# Side-chain substitutions in a minibinder against a DMP19 domain protein

The target is a bacterial DNA mimic protein DMP19 C-terminal domain-containing protein.

Target sequence: MDTGRIKSGDESDKGLELHMEQVYKKITVDDLKNIDDTWDITQPMYWRVDIYGSYEEYLKSAEAFTLEQRYLLATTWYFLEVNNGGHWQFLENSTGIVWEDTLNGFQLFGMNELAANLQKIADCFGGRIPYDRDMRCDRLQEWMQDEKIEDLFEDADSFVYDYEGVYEDEYVRTHPEKFVFDGYYEMS

Starting binder: MRFRALLRILRAFREARRRNPGGDPRSSFREAFMRMARASGIDPEEFLRLFKMFLIFFLFIPRRDR

Folding the sequences together gives this model.
Amino acid sequence: MDTGRIKSGDESDKGLELHMEQVYKKITVDDLKNIDDTWDITQPMYWRVDIYGSYEEYLKSAEAFTLEQRYLLATTWYFLEVNNGGHWQFLENSTGIVWEDTLNGFQLFGMNELAANLQKIADCFGGRIPYDRDMRCDRLQEWMQDEKIEDLFEDADSFVYDYEGVYEDEYVRTHPEKFVFDGYYEMS
Amino acid sequence: MRFRALLRILRAFREARRRNPGGDPRSSFREAFMRMARASGIDPEEFLRLFKMFLIFFLFIPRRDR
Repeated sequence: MDTGRIKSGDESDKGLELHMEQVYKKITVDDLKNIDDTWDITQPMYWRVDIYGSYEEYLKSAEAFTLEQRYLLATTWYFLEVNNGGHWQFLENSTGIVWEDTLNGFQLFGMNELAANLQKIADCFGGRIPYDRDMRCDRLQEWMQDEKIEDLFEDADSFVYDYEGVYEDEYVRTHPEKFVFDGYYEMS
Repeated sequence: MRFRALLRILRAFREARRRNPGGDPRSSFREAFMRMARASGIDPEEFLRLFKMFLIFFLFIPRRDR
């Protein structure tokens, strides 16, 4: 996949320069049929979608993308967080707001075992994980040093680490029209 | 760049942090990254791409407004 990268240093010509990188990216059906890596195709969504506010703001920031692109971004955040700090980190950070898109994305991408694994975590919250970060953190605080919960989280983390099924790249290669992009985003 | 290779590096970095919780996080990451690169036989150009992916991820991971 070729990435057209455009760096934009707006009007700055002195010692303090703000590092905003404007990037052009064109992702075609032919690119997507042959991908061996999903990181690059998540970058327009990664930089443009807002996970730091309300769920309504999240949905609005994602409205220019397809549902499938939104799901791919969600599962990407999930994998980054769970591999870096487990489900605990995924829920404690702003990334927990994408939990439902992650679950639905796994189902769409044919990764149902991972969806079922995530649902076990959601069941600790009563079946659904709150979109509100403060609510998630309050529950995590209540669960600190609860051995039963810690074991459940450790089991869920291990399941992700040992997972050997299909991954989202297979879905992307077979549904390339859902992941095309031709436009700009800012890396800030 | 291989997204799953990045995930393995992040996991190795997590394990390194857990082994030395008082240590310098950058040193823990460097140790984990080099260990994974050696074990995997990673091509030098792929190594550079993975390192750049980590810098992007590390710099732009959601601050937990922690």

All structures here are computed, and every effect on binding is a prediction drawn from them, not a measurement.

1. Compared with the starting design, the M53I/F57Y variant is predicted to bind about equally well. In the binder's third helix, Ile53 rests against target Trp39 as methionine did. Tyr57 leaves target Leu80 for Trp39, Tyr46 and Trp47, and its hydroxyl bonds to Gln43. The binder repositions, its Phe58 taking over Leu80 while its Phe60 loses target Trp47, so gains and losses may cancel. The starting design remains the current lead.

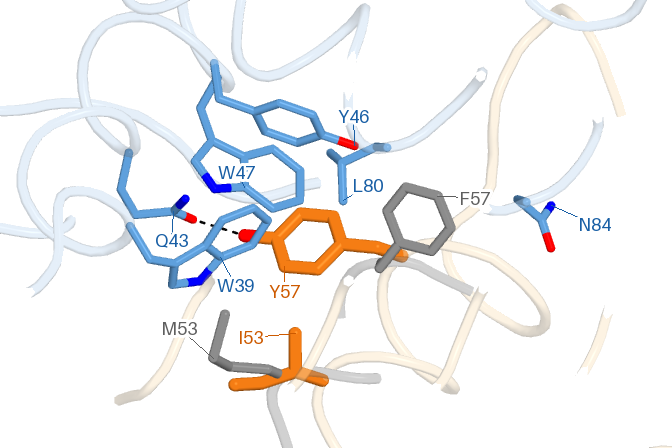
F57Y and M53I near target Trp39, Gln43, Tyr46, Trp47 and Leu80, with old side chains gray, new ones orange and target residues blue. In every panel, a dashed line is a polar contact in that particular model; the text goes by what most predictions agree on, which may be fewer bonds.

2. The R18E/I56L variant is expected to associate about as readily as the current lead. Arg18, in the binder's first helix, only grazes target Glu154, and glutamate makes no lasting contact. Leu56 gives up isoleucine's contact with target Trp47. Neither contact seems to matter much at this stage, and the lead stands.

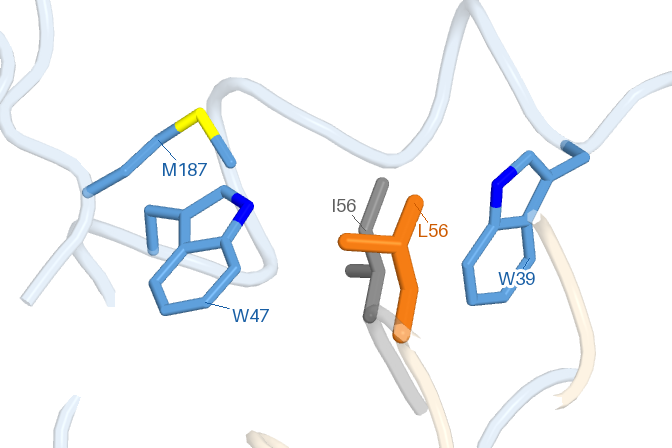
I56L beside target Trp39, Trp47 and Met187.

3. The combination M1S/K52R/R64L is classed as neutral for predicted affinity. At the binder's N-terminus, Ser1 lies against target Asp36 and Asp37, where methionine only brushed Asp37. Position 52 stays clear of the target, and Leu64 loses arginine's faint contact with target Arg133. As the binder moves, its Arg2 and Phe60 also lose contacts. None of the substitutions is kept.

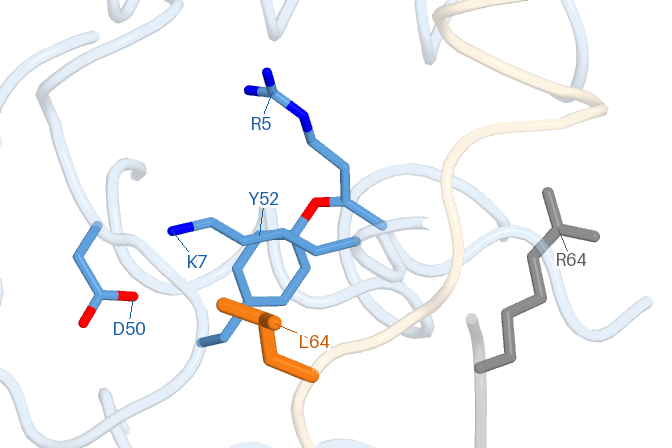
R64L near target Asp50 and Tyr52, with the old binder laid onto the new pose.

4. With I61L and R64K swapped in, the binder is modelled to bind much like the current lead. Ile61 only skims target Tyr46, Tyr52, Trp77 and Glu81, and Arg64 skims Arg133. Neither replacement holds a contact, but there was apparently little to lose at this end of the third helix. The lead is unchanged.

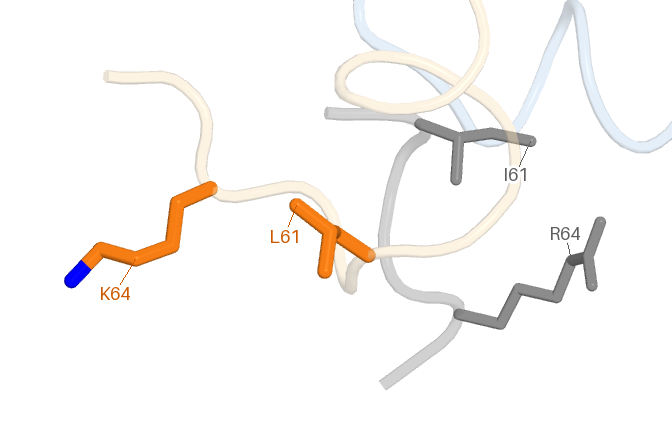
R64K and I61L, with the old binder laid onto the new pose and no target residue close enough to draw.

5. After R2S and D65L, computed affinity is maintained. Ser2 loses the backbone hydrogen bond that Arg2 made to target Asp37, and position 65 trades a glancing contact with target Arg133 for one with Tyr52. The binder settles differently: its Arg4 pairs with target Glu168 and its Arg66 bonds to Ser94, while its Arg17 loses a hydrogen bond to Asn84. These exchanges may balance, and the lead stays.

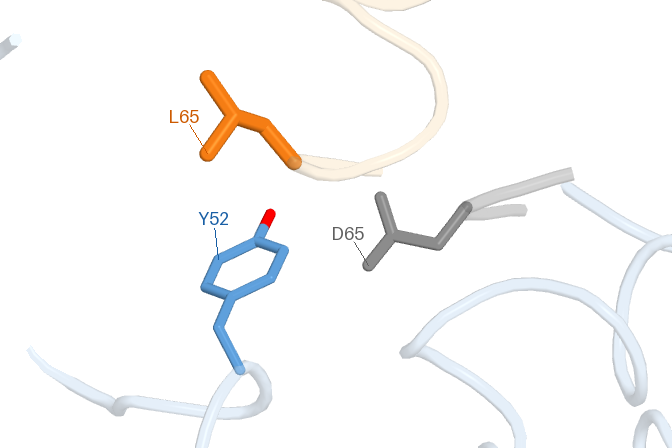
D65L near target Tyr52, with the old binder laid onto the new pose.

6. Should R49K and F57Y be made, recognition of the target is predicted to improve. Neither residue at binder position 49 engages the target. Tyr57 keeps phenylalanine's contact with target Leu80, adds Asn84, and hydrogen-bonds to Glu81 and Gln89. Tyrosine is the likelier contributor, since its ring covers nonpolar surface while its hydroxyl satisfies polar neighbors. In trial 1, alongside M53I, it sat elsewhere and brought no net gain. This variant becomes the current lead.

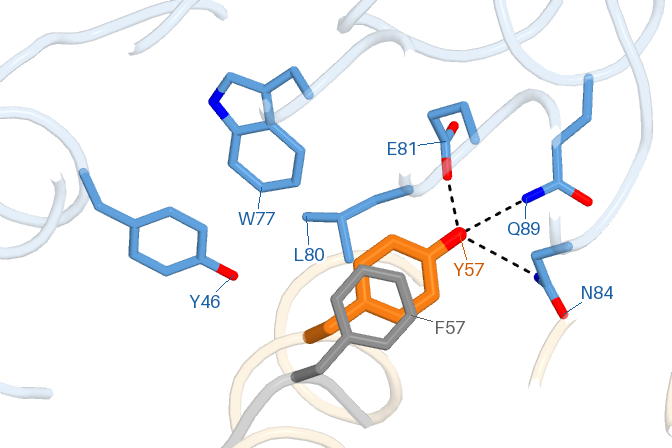
F57Y among target Tyr46, Trp77, Leu80, Glu81, Asn84 and Gln89.

7. Against the current lead, the M1S/F60A/R66Q variant is predicted to bind more tightly. Ser1 lies against target Asp36 and Asp37, replacing methionine's backbone bond to Asp36. Ala60 gives up phenylalanine's packing with target Trp47 and Tyr52, and position 66 remains free. Binder Arg63 gains a hydrogen bond to the backbone of target Ser188, while binder Arg2 loses a salt bridge to Asp40. Removing a bulky ring may let the third helix seat better, but the contacts do not clearly explain the gain. All three substitutions enter the lead.

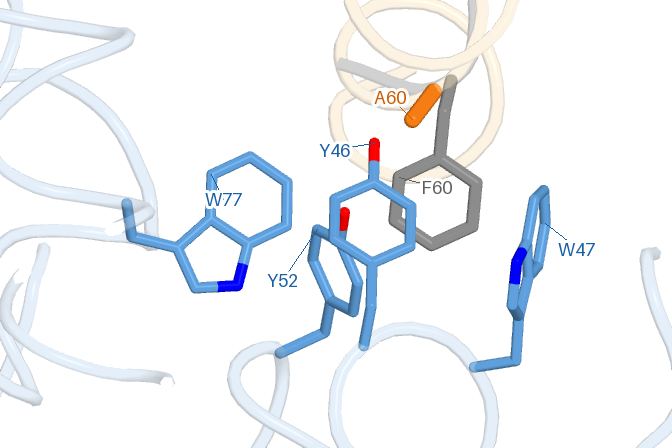
F60A beside target Tyr46, Trp47, Tyr52 and Trp77.

8. The S1D/M53T variant is expected to associate less readily than the current lead. Asp1 puts a negative charge near target Asp37 and Asp169, and the shorter, polar Thr53 no longer reaches target Trp39. Binder Phe3 and Ile56 also lose backbone hydrogen bonds, despite new salt bridges from binder Arg2. Repulsion and lost nonpolar contact could each be responsible, and both substitutions are dropped.

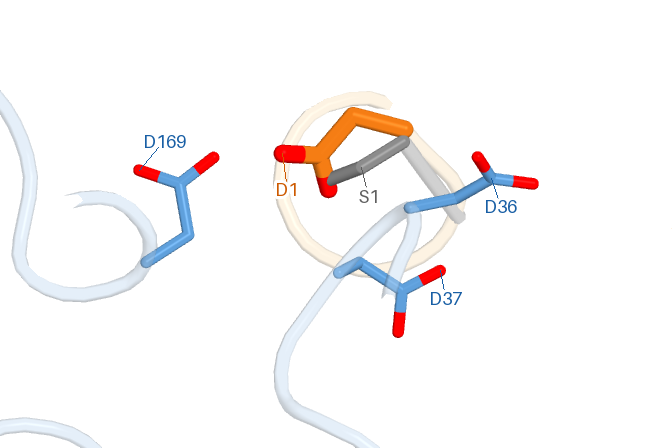
S1D near target Asp36, Asp37 and Asp169.

9. The pair R14Y/Y57K is classed as reducing predicted affinity. In the first helix, Arg14 forms a salt bridge with target Asp157 and a hydrogen bond with Tyr161. Tyrosine loses both, though it bonds to the backbone of target Gly85. Lys57 abandons tyrosine's hydrogen bonds to target Glu81, Asn84 and Gln89 and turns to Tyr46 and Trp47, while binder Ile56 loses its hold on Trp39 and Tyr46. Both helices give up well-matched partners, so neither substitution can be singled out. The lead stands.

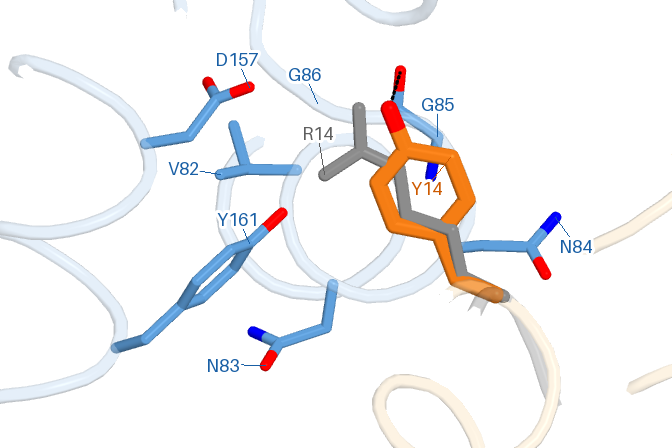
R14Y near target Asn84, Gly85, Gly86, Asp157 and Tyr161.

10. With F3I, R4G and D65E swapped in, the binder is modelled as far weaker, and its placement becomes unreliable. In the current lead, Phe3 nestles among target Trp39, Thr76, Phe79 and Leu80, Arg4 pairs with target Glu168, and Asp65 now pairs with target Arg133. Isoleucine may fill the aromatic site poorly, and glycine removes a charge and tends to loosen helices. Glutamate keeps its charge but changes the reach. The variant is discarded.

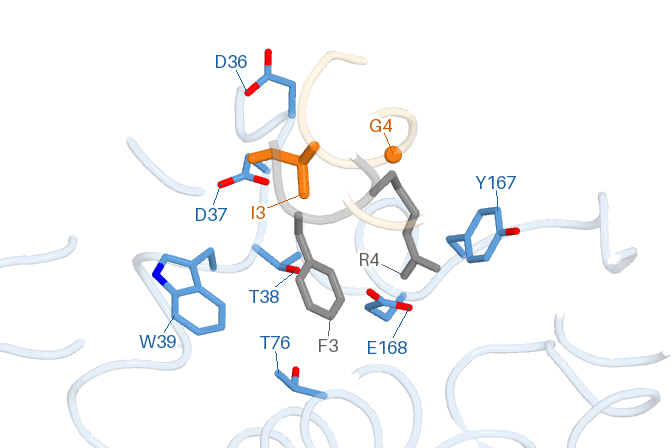
F3I and R4G near target Asp37, Trp39, Thr76, Tyr167 and Glu168, with the variant laid onto the earlier design's pose.

11. After R14Y and R18Y, computed affinity worsens sharply. Tyr14 still lies against target Asn84 and Gly85 but loses Asp157 and Tyr161. Arg18 forms a salt bridge with target Glu154 in the current lead, unlike in trial 2, and Tyr18 finds no partner. Removing both positive charges from this acidic patch plausibly explains the decline. The arginines stay.

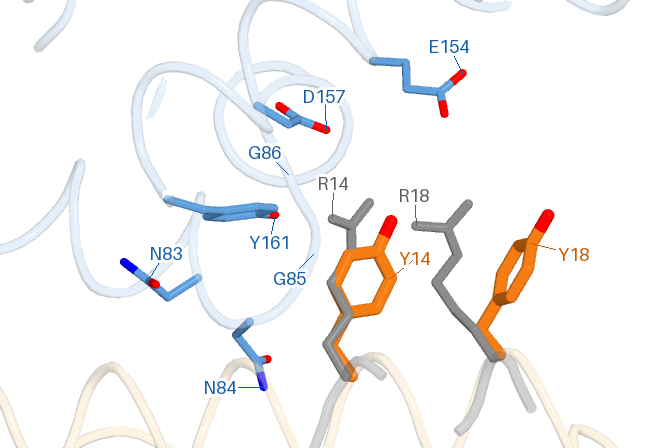
R14Y and R18Y near target Asn84, Gly85, Glu154, Asp157 and Tyr161.

12. Should R14Y and Y57S be made, recognition is predicted to deteriorate. Tyr14 again forfeits the salt bridge to target Asp157. Ser57 contacts target Leu80 but no longer bonds to Glu81, Asn84 or Gln89, and the binder shifts. A hydroxyl apparently needs the ring's length to reach these partners, though its share of the loss cannot be separated from that of R14Y. The lead is retained.

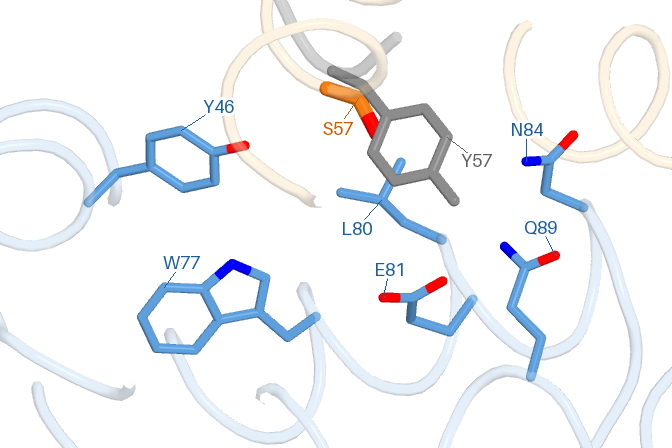
Y57S among target Trp77, Leu80, Glu81, Asn84 and Gln89.

13. Relative to the current lead, the R11E/I56M variant is predicted to bind far more weakly, with no trustworthy bound arrangement. In the lead, Arg11 hydrogen-bonds to target Asn83 and the backbone of Tyr161, and Ile56 fits against target Trp39, Tyr46 and Trp47. Glutamate cannot donate side-chain hydrogen bonds as arginine does and brings negative charge to an acidic surface. Flexible methionine may also fit the aromatic cluster less well. Neither is adopted.

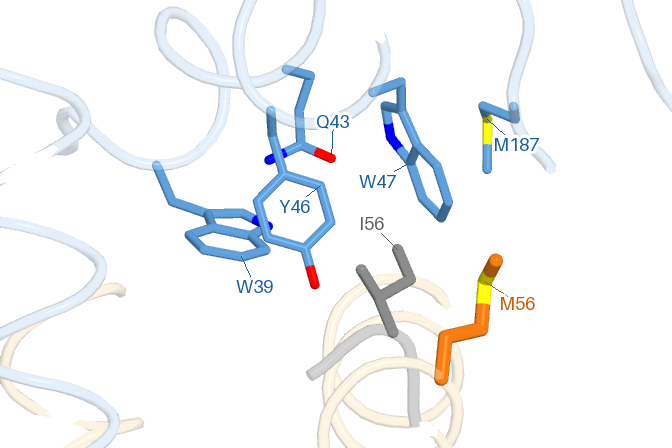
I56M among target Trp39, Gln43, Tyr46, Trp47 and Met187.

14. The R18P/R63L variant is expected to associate less readily than the current lead. Pro18 loses the salt bridge to target Glu154, and proline can also disrupt a helix. Leu63 loses arginine's hydrogen bond to the backbone of target Ser188. A new backbone bond from binder Asp65 to target Arg133 evidently does not compensate, and the lead stays.

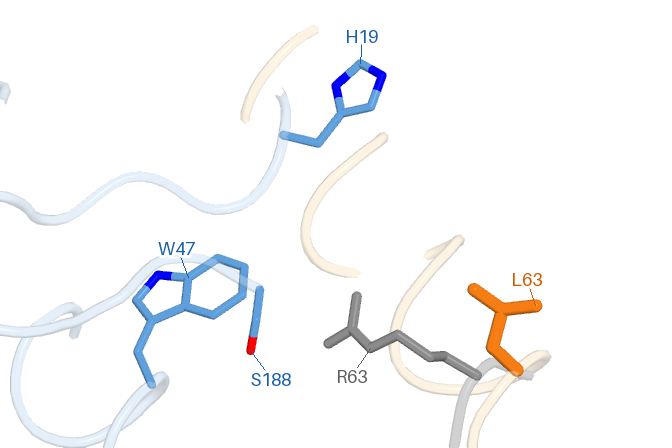
R63L near target His19, Trp47 and Ser188.

15. The combination R14I/M53L/I61S is classed as strongly reducing predicted affinity, and the model cannot place it with confidence. Isoleucine cannot reproduce Arg14's polar bonds to target Asp157 and Tyr161. Leu53 alters the side chain facing target Trp39, while Ser61 replaces one only marginally in contact. Losing Arg14 is a plausible cause, consistent with the R14Y variants, but it is never tested alone. The variant is set aside.

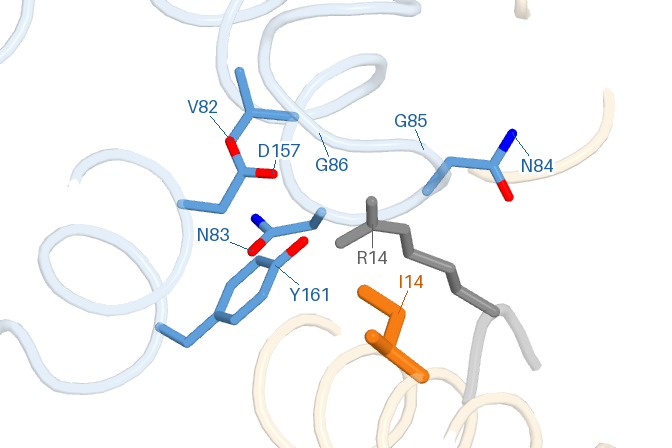
R14I near target Asn84, Gly85, Asp157 and Tyr161.

16. With A32V, M53I and D65K swapped in, the binder is modelled as weaker. Position 32, in the second helix, stays off the target, and Ile53 preserves contact with target Trp39. Asp65 bonds to target Ser94 and pairs with Arg133, whereas lysine loses both interactions and brings a like charge toward that arginine. The binder moves, and its Ile56 loses target Trp39 and Tyr46. Charge reversal is the likeliest explanation, and the lead is unchanged.

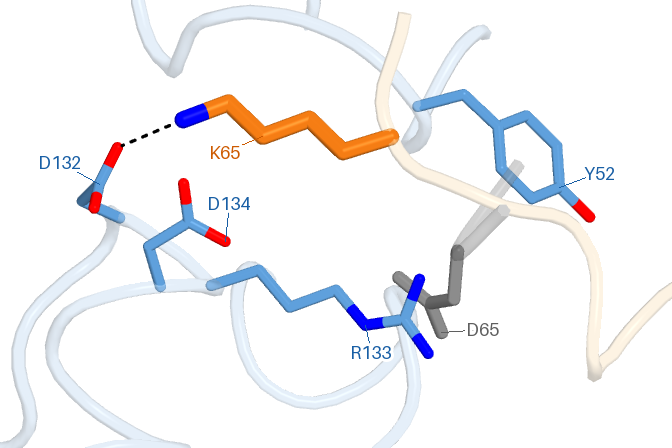
D65K near target Tyr52, Asp132, Arg133 and Asp134, with the old binder laid onto the new pose.

17. After I61L and R64L, computed affinity improves. Leu61 remains peripheral, like isoleucine. Arg64 lay against only target Tyr52, but Leu64 tucks among Tyr52, Trp77, Asn93 and Thr95, with its backbone hydrogen-bonded to Ser94. Binder Asp65 gains a backbone bond to target Arg133, while binder Arg63 releases Ser188. A compact nonpolar side chain seems to suit this partly aromatic site. Both substitutions appeared in neutral variants in trials 3 and 4, so the benefit may depend on their pairing or on the changes adopted since. This variant becomes the current lead.

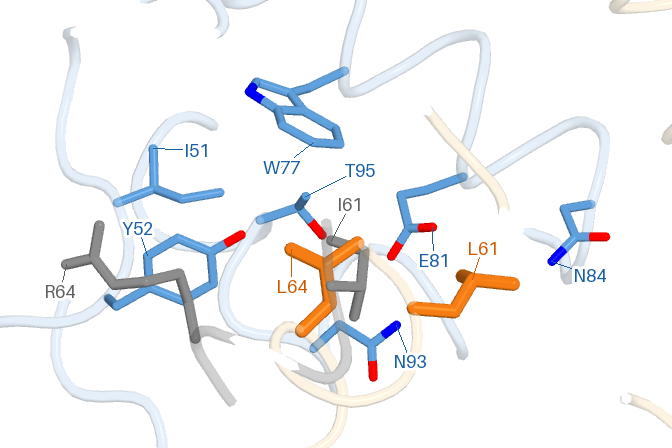
R64L and I61L near target Tyr52, Trp77, Glu81, Asn93 and Thr95, with the old binder laid onto the new pose.

18. Should R2Q, L7I and L10H be made, recognition is predicted to deteriorate greatly, leaving no dependable model of the complex. In the current lead, Arg2 bonds to target Asp37 through its backbone, which glutamine could also do. Leu7 and Leu10 together cover target Phe79, Leu80, Asn83 and Asn84. Isoleucine's different branching and histidine's polarity may spoil that fit. The lead is kept.

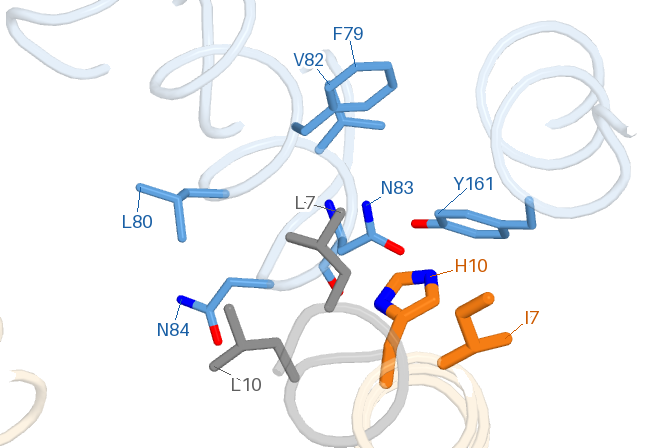
L10H and L7I near target Phe79, Leu80, Asn83 and Asn84, with the variant laid onto the earlier design's pose.

The best design is that of trial 17, which carries M1S, R49K, F57Y, F60A, I61L, R64L and R66Q. It is predicted to bind far better than the starting design, with a confidently modelled interface.

Final binder: SRFRALLRILRAFREARRRNPGGDPRSSFREAFMRMARASGIDPEEFLKLFKMFLIYFLALPRLDQ

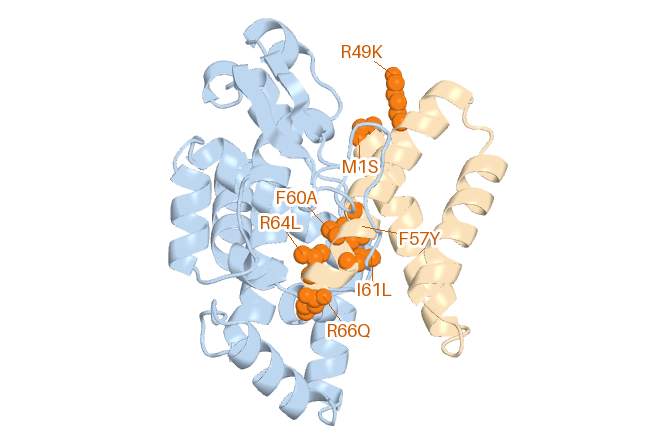
The final complex, with the target pale blue, the binder pale orange and side chains that differ from the start as orange spheres.

The predictions favor a binder that covers this target's nonpolar surface and complements the charges around it, though no substitution was tested alone. In the first helix, they favor aromatic Phe3 and aliphatic Leu7 and Leu10 around target Phe79 and Leu80. Arginines at binder positions 4, 14 and 18 pair with target Glu168, Asp157 and Glu154, and binder Arg11 and Arg17 supply hydrogen bonds to target Asn83 and Asn84.

In the third helix, they favor nonpolar residues at 53 and 56 against target Trp39 and its aromatic neighbors, and tyrosine at 57, long enough to reach target Glu81, Asn84 and Gln89. Alanine suffices at binder position 60, leucine at 64 fits by target Tyr52 and Trp77, and aspartate at 65 complements target Arg133.

The predictions argue against negative charge at binder positions 1 and 11, positive charge at 65, removing the arginines that face the acidic patch, and replacing Tyr57 with a small or charged residue. They also discourage disturbing the nonpolar face of the first helix.